# Nanobody substitutions against a NIPSNAP domain-containing protein

The target is a NIPSNAP domain-containing protein from Micrococcaceae.

Target sequence: MTVLPEMIATDTSERTTWMRRYTLEPSLADQFVQFLSQEVFPAREGRGFTIESVWLDSDKSQLTWFVSRLGSSAEFAEAEQAWEDSEERAEIFAGKPQFVTGKDVREVIRLR

Starting nanobody, numbered sequentially rather than by an antibody scheme: DVQLVESGGGLVNPGGSLRLSCAASGRTKSIRGTGWFRQAPGKEREFVVAIDSDGVKYDAVSLEGRFTISRDNAKNTVYLQINSLRPEDTAVYYCASRLSSLGYSWSDEGLYNYWGQGTLVTVSS

Structure prediction before any mutation:
Amino acid sequence: MTVLPEMIATDTSERTTWMRRYTLEPSLADQFVQFLSQEVFPAREGRGFTIESVWLDSDKSQLTWFVSRLGSSAEFAEAEQAWEDSEERAEIFAGKPQFVTGKDVREVIRLR
Amino acid sequence: DVQLVESGGGLVNPGGSLRLSCAASGRTKSIRGTGWFRQAPGKEREFVVAIDSDGVKYDAVSLEGRFTISRDNAKNTVYLQINSLRPEDTAVYYCASRLSSLGYSWSDEGLYNYWGQGTLVTVSS
């Protein structure tokens, strides 16, 4: 016996959020923050991403940020792939130094 | 879709060095990272090292930094440099590619979409 889920309009507001934590090359941290703010975040926002918050450790060793998008985890993954494959991203990152020496990327659930 | 071919395995003396190659062909623009795994006789396959499309490297803690990964984008080839070889490094070495940068662990075999056939490294005892 199979039970189909209810088709309620409130389910259309699902939002997927990922935490991205970067270990930074210390001498490039300020440059990286400026690069993200001026180029990367606006480009992502143009693709339907929301930059929820951005945090820098007080010693500038790590940057943690949260990005979300309306839709399911599968829809987020599709949009992320489209962004990563885009010529826009390739142009933005062309010629940039290696800012990031480590990454921890996790899907998260917003609690507050 | 993506094909991976390892090469460079062989018989080496303890303390020696070896460089393995992983040549990719097909839809290589879809690759978001490449990892190396190894399987010693009678053991489970284990993660060695990986590199993502941004050049970030991910190392297995237990391998003491003797394994260095690098990438040549013009040749669509990823290399594994193995230094200070020990008899316990004897294994079949596999490269694998993954198409998504999303996912918790680079050591999780389940996140890799394409695998090579492997190349045997034998370190004499």

All structures and binding effects described here are computed, not measured.

Trial 1. The substitutions are R32K in CDR1 and S100R in CDR3. Binder Arg32 forms salt bridges with target helix residues Glu84 and Asp85, and Ser100 grazes target Gln81. Predicted binding is greatly reduced, so the starting design remains the incumbent. No reliable pose emerges; lysine may keep the charge without matching arginine's reach and hydrogen bonding.

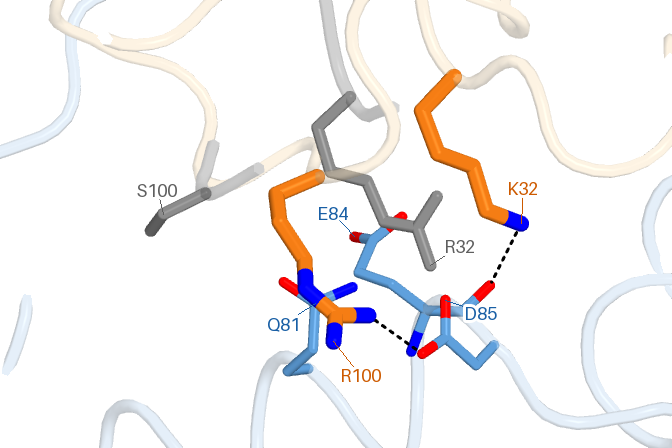
R32K and S100R near target Gln81, Glu84 and Asp85, with old side chains gray, new ones orange and target residues blue. In every panel, a dashed line is a polar contact in that particular model; the description keeps to bonds found in a majority of the models.

Trial 2. S30N, R32L and Y104W replace residues that respectively brush target Gln81, pair with Glu84 and Asp85, and rest against Arg106. The calculation strongly disfavors the variant. Its placement is uncertain, plausibly because leucine cannot pair with the helix's acids.

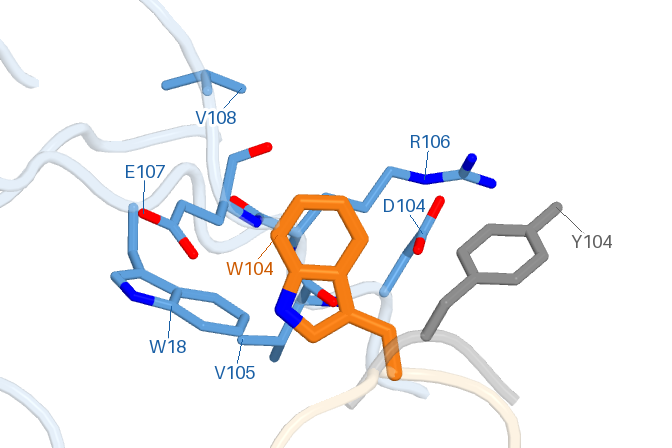
Y104W, overlaid on the incumbent's pose, near target Trp18, Arg106 and Glu107.

Trial 3. D52G and V56A alter CDR2, where Asp52 makes a salt bridge with target Lys103 and Val56 lies against target Val100, Gly102 and Lys103. The variant is predicted to bind far more weakly. It finds no dependable pose, probably through losing both charge pairing and nonpolar packing.

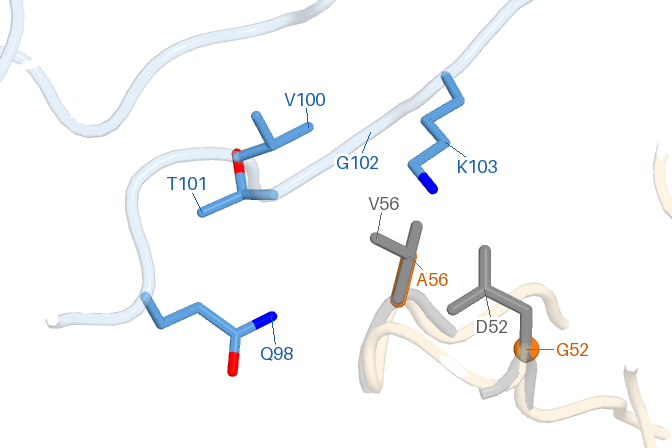
V56A and D52G, overlaid on the incumbent's pose, near target Val100, Gly102 and Lys103.

Trial 4. S100Q and L102V fall in CDR3, where Ser100 skims target Gln81 and Leu102 contacts target Trp18, Ala77 and Glu80. The pair ranks worse. Binder Gln100 settles against Gln81 and binder Gly55 gains a backbone hydrogen bond to target Gln98, but the shorter valine misses Ala77. That loss may outweigh the gains.

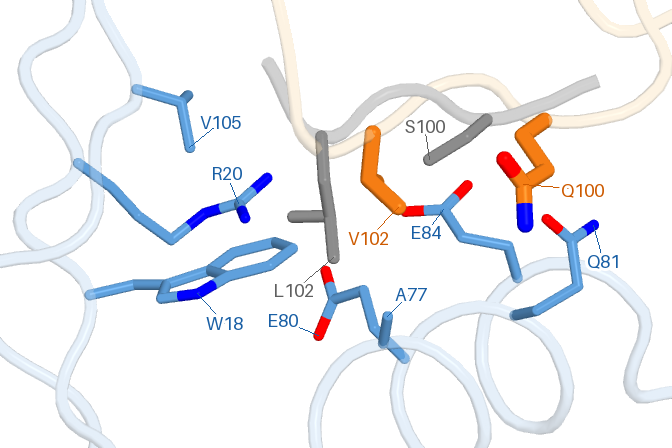
L102V and S100Q near target Trp18, Ala77, Glu80 and Gln81.

Trial 5. Y58F in CDR2 accompanies L111E and N113D in CDR3. Binder Tyr58 only grazes target Lys103, and the others have no lasting target contact. Predicted binding is improved, and this variant becomes the incumbent. Binder Phe58 packs against Lys103, and binder Tyr104 gains contact with target Glu107, while the new acids make no steady contact. Without its hydroxyl, the ring may better suit lysine's hydrocarbon stem, although Y58F is not tested alone.

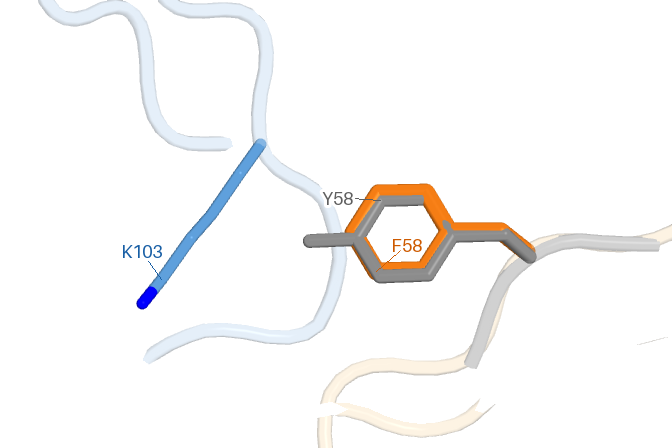
Y58F beside target Lys103.

Trial 6. D54T and G55Q change CDR2 neighbors. Asp54 pairs with target Arg89 and Lys103, and its backbone hydrogen-bonds to target Gln98, which binder Gly55 brushes. The substitutions are predicted to impair binding severely. The complex is poorly defined, perhaps because neutral threonine cannot replace the salt bridges.

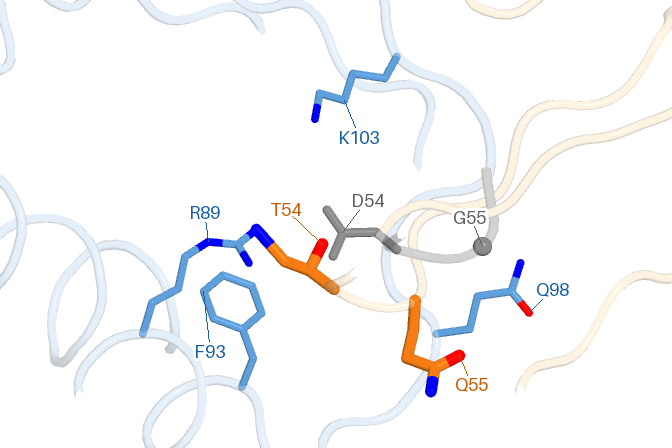
D54T and G55Q near target Arg89, Gln98 and Lys103.

Trial 7. S101K and Y104I alter CDR3, where Ser101 hydrogen-bonds to target Glu84 and Tyr104 lies against target Trp18, Arg106 and Glu107. This design ranks far worse. No trustworthy pose results; lysine may crowd the serine's site, and isoleucine lacks the ring's broad face.

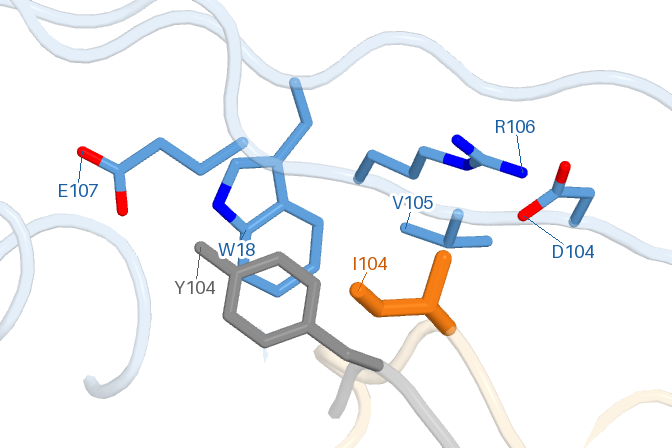
Y104I near target Trp18, Arg106 and Glu107.

Trial 8. S101R and Y104W replace the same hydrogen-bonding serine and packed tyrosine. Predicted binding is sharply reduced. The pose is unresolved even with an aromatic ring retained, suggesting that one or both replacements are too bulky.

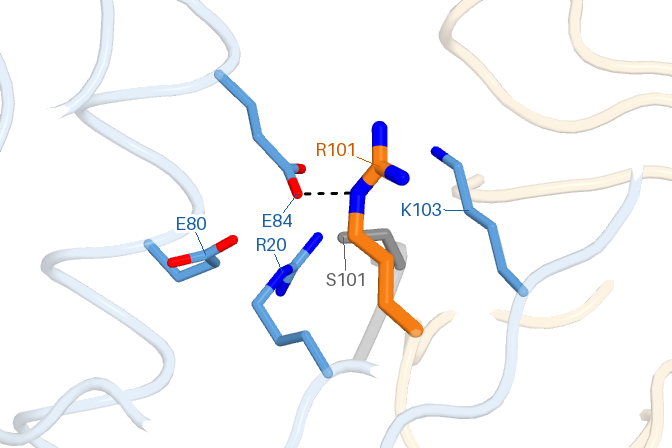
S101R near target Arg20, Glu80, Glu84 and Lys103.

Trial 9. S30E and G55D put acids in place of binder Ser30, now without steady target contact, and Gly55, which skims target Gln98. Predicted binding is essentially unchanged, and the incumbent stays. The glutamate only grazes target Gln81, and the aspartate Gln98, so both positions seem peripheral.

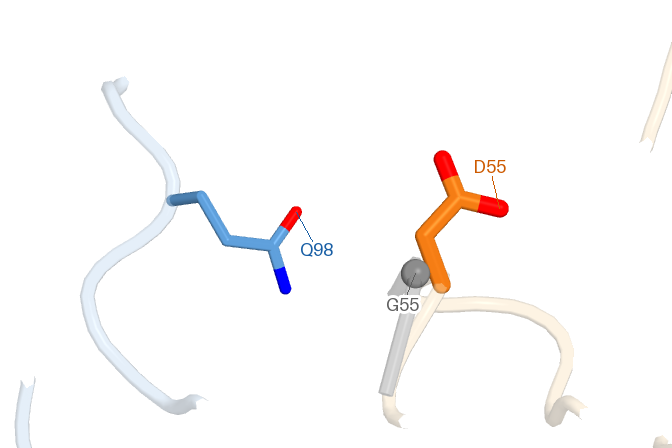
G55D beside target Gln98.

Trial 10. D52T and Y104F replace the aspartate paired with target Lys103 and the tyrosine against target Trp18, Arg106 and Glu107. The pair is heavily disfavored by the calculation. No reliable contacts can be assigned. The missing charge is a likely cause, though the tyrosine hydroxyl could also matter.

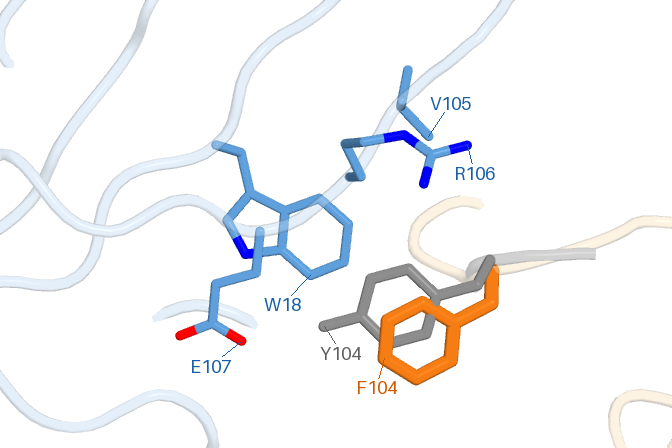
Y104F, overlaid on the incumbent's pose, near target Trp18, Arg106 and Glu107.

Trial 11. L99N and W106E make CDR3 more polar. Binder Leu99 now only brushes target Gln81, and binder Trp106 has no persistent target contact. The variant is predicted to bind more tightly and becomes the incumbent. The new asparagine's backbone hydrogen-bonds to Gln81, while the glutamate stays unengaged. Binder Gly103 gains a backbone-to-backbone hydrogen bond with target Val105. Binder Arg32 gains packing against target Asp85 but loses its Glu84 salt bridge, and binder Leu102 leaves target Trp18 and Phe76. The loop may be resettling along the target strand, through either substitution or both.

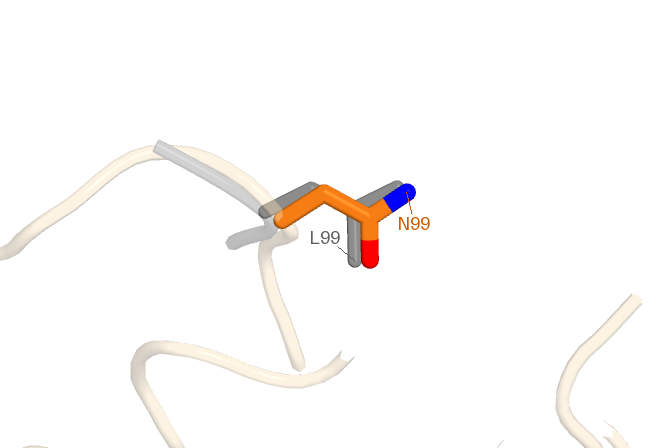
L99N in the binder, with no target residue close enough to draw.

Trial 12. D52L, D54P and G55W alter CDR2, where Asp52 pairs with target Lys103, Asp54 engages target Arg89 and Gln98, and Gly55 skims that glutamine. Predicted binding is greatly reduced. No settled pose appears, plausibly because the acids are gone, and proline and tryptophan may also distort the loop.

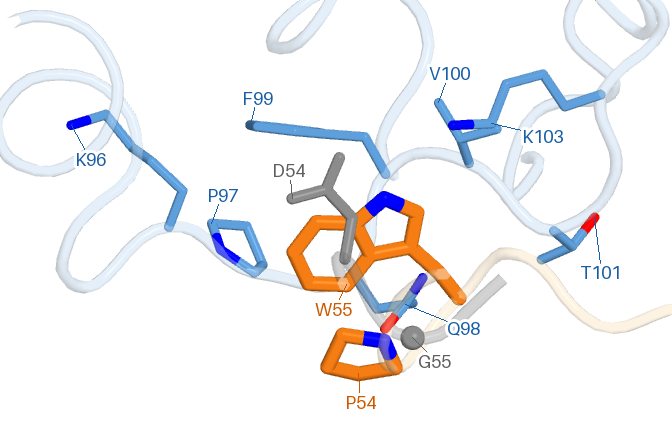
G55W and D54P, overlaid on the incumbent's pose, near target Gln98, Val100 and Lys103.

Trial 13. G55L, K57N and S101G replace residues that respectively graze target Gln98, graze Thr101 and hydrogen-bond to Glu84. The combination ranks far worse. Its placement is unreliable; losing the serine hydroxyl may contribute, but the CDR2 substitutions cannot be excluded.

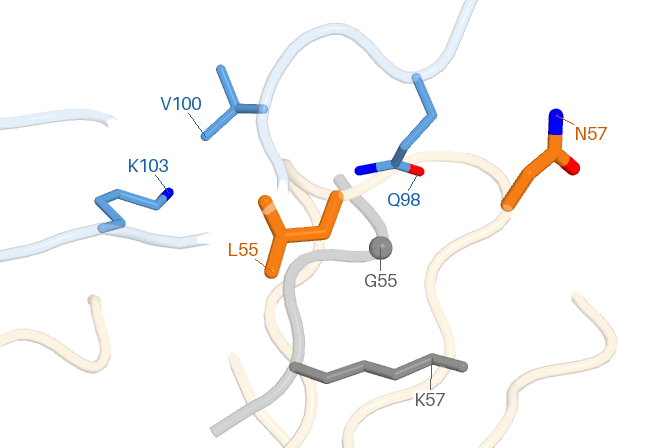
G55L and K57N, overlaid on the incumbent's pose, near target Gln98, Val100 and Lys103.

Trial 14. V56G and S101D replace the valine against target Val100, Gly102 and Lys103 and the serine bonded to target Glu84. They are predicted to impair binding greatly. The pose is uncertain: glycine probably forfeits packing, and aspartate may repel Glu84.

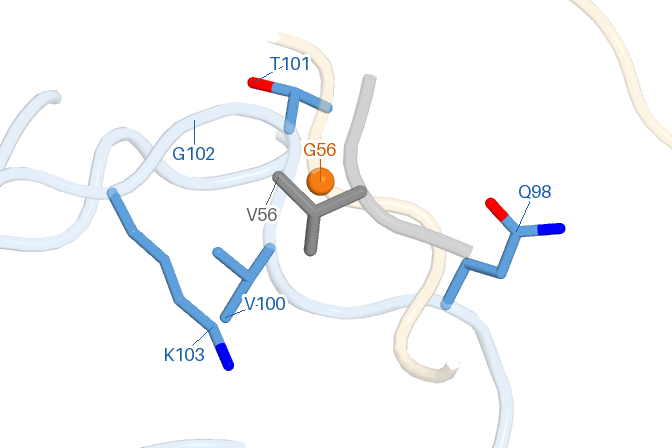
V56G near target Val100, Gly102 and Lys103.

Trial 15. R32D, V56I and F58V come together. Binder Arg32 pairs with target Asp85 and hydrogen-bonds to target Glu84's backbone, while binder Val56 and Phe58 cover the target strand around Lys103. The calculation strongly disfavors this design. No credible pose forms. Charge reversal beside the acidic helix is a plausible cause, as is altered packing.

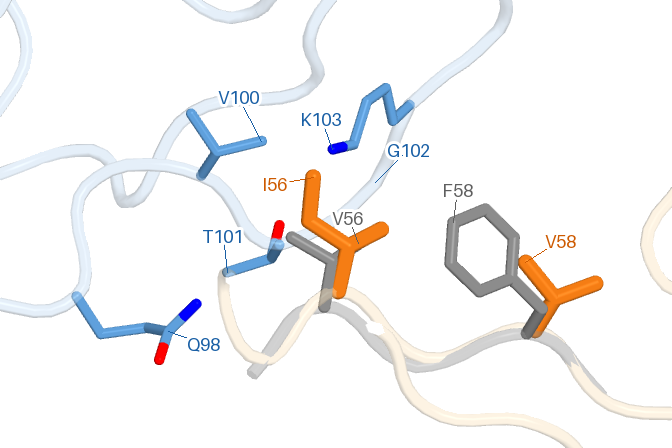
V56I and F58V, overlaid on the incumbent's pose, near target Val100, Gly102 and Lys103.

Trial 16. R32G and F58L replace the arginine at target Glu84 and Asp85 and the ring against target Lys103. The variant is predicted to bind much more weakly. It cannot be placed reliably, perhaps for want of the salt bridge, the flat ring or both.

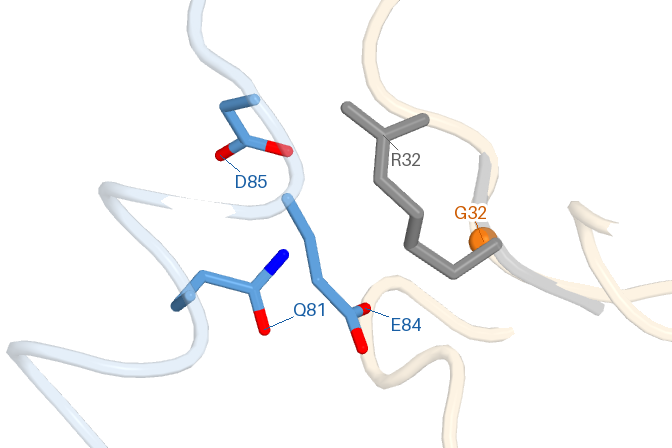
R32G, overlaid on the incumbent's pose, near target Gln81, Glu84 and Asp85.

Trial 17. S100R and G110S lie in CDR3, where Ser100 brushes target Gln81 and Gly110 has no steady target contact. The pair is predicted to improve binding and joins the incumbent. Binder Arg100 still only brushes Gln81 and the new serine stays unengaged, so contacts do not explain the gain. The result casts suspicion on R32K in trial 1, although the background differs.

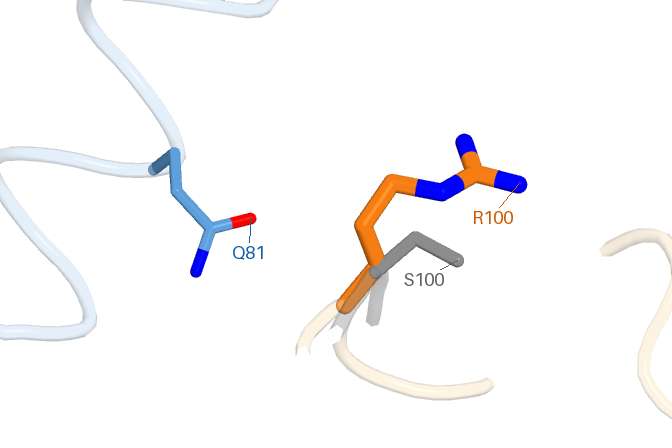
S100R beside target Gln81.

Trial 18. F58V and L102R change binder residues that meet target Lys103, Phe58 by packing and Leu102 through a backbone hydrogen bond. Predicted binding is steeply reduced. No dependable pose remains; valine may be too short to cover the lysine, and arginine may repel it.

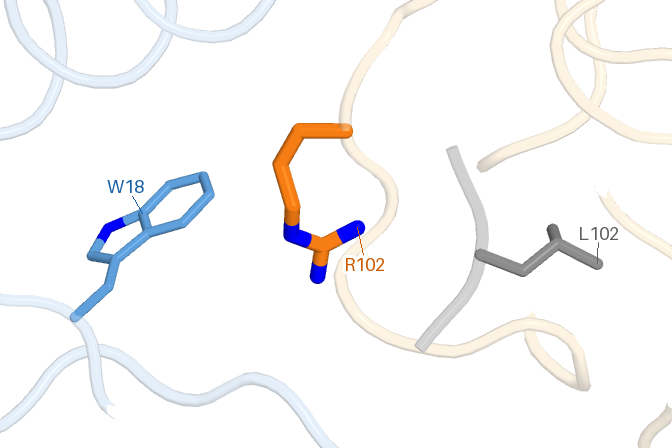
L102R beside target Trp18.

Trial 19. F58R and R100G replace the ring against target Lys103 and the arginine skimming target Gln81. The variant ranks far worse. Its pose is unresolved, possibly because a positive charge now faces Lys103 or because glycine loosens CDR3.

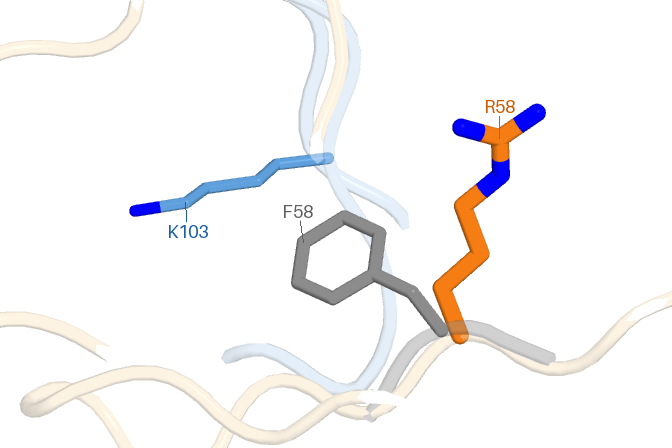
F58R beside target Lys103.

The best design is that of trial 17, carrying Y58F, L99N, S100R, W106E, G110S, L111E and N113D. It ranks far better than the start, and its interface is predicted with confidence.

Final sequence: DVQLVESGGGLVNPGGSLRLSCAASGRTKSIRGTGWFRQAPGKEREFVVAIDSDGVKFDAVSLEGRFTISRDNAKNTVYLQINSLRPEDTAVYYCASRNRSLGYSESDESEYDYWGQGTLVTVSS

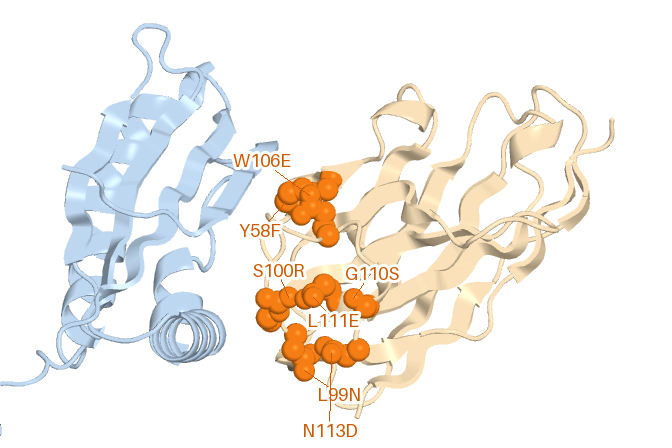
The final complex, with the target pale blue, the binder pale orange and side chains that differ from the start as orange spheres.

The predictions favor a binder that matches this target's charges: Arg32 against target Asp85, Asp52 against target Lys103, and Asp54 against target Arg89. They also favor nonpolar packing from CDR2, with compact Val56 over target Val100 and Gly102 and aromatic Phe58 along Lys103.

In CDR3, the favored design has small, polar Ser101, whose hydrogen bond now goes to target Lys103. The backbones of binder Asn99, Leu102 and Gly103 bond to target Gln81, Lys103 and Val105, respectively. Every improvement also includes a polar or acidic substitution at a CDR3 position without steady target contact, though none is tested alone.

The calculation disfavors designs that replace the binder's salt-bridging residues, shrink Val56, take the ring from position 58, or substitute Ser101, Leu102 or Tyr104. Because those substitutions always come in combinations, the case for avoiding any single one is an inference.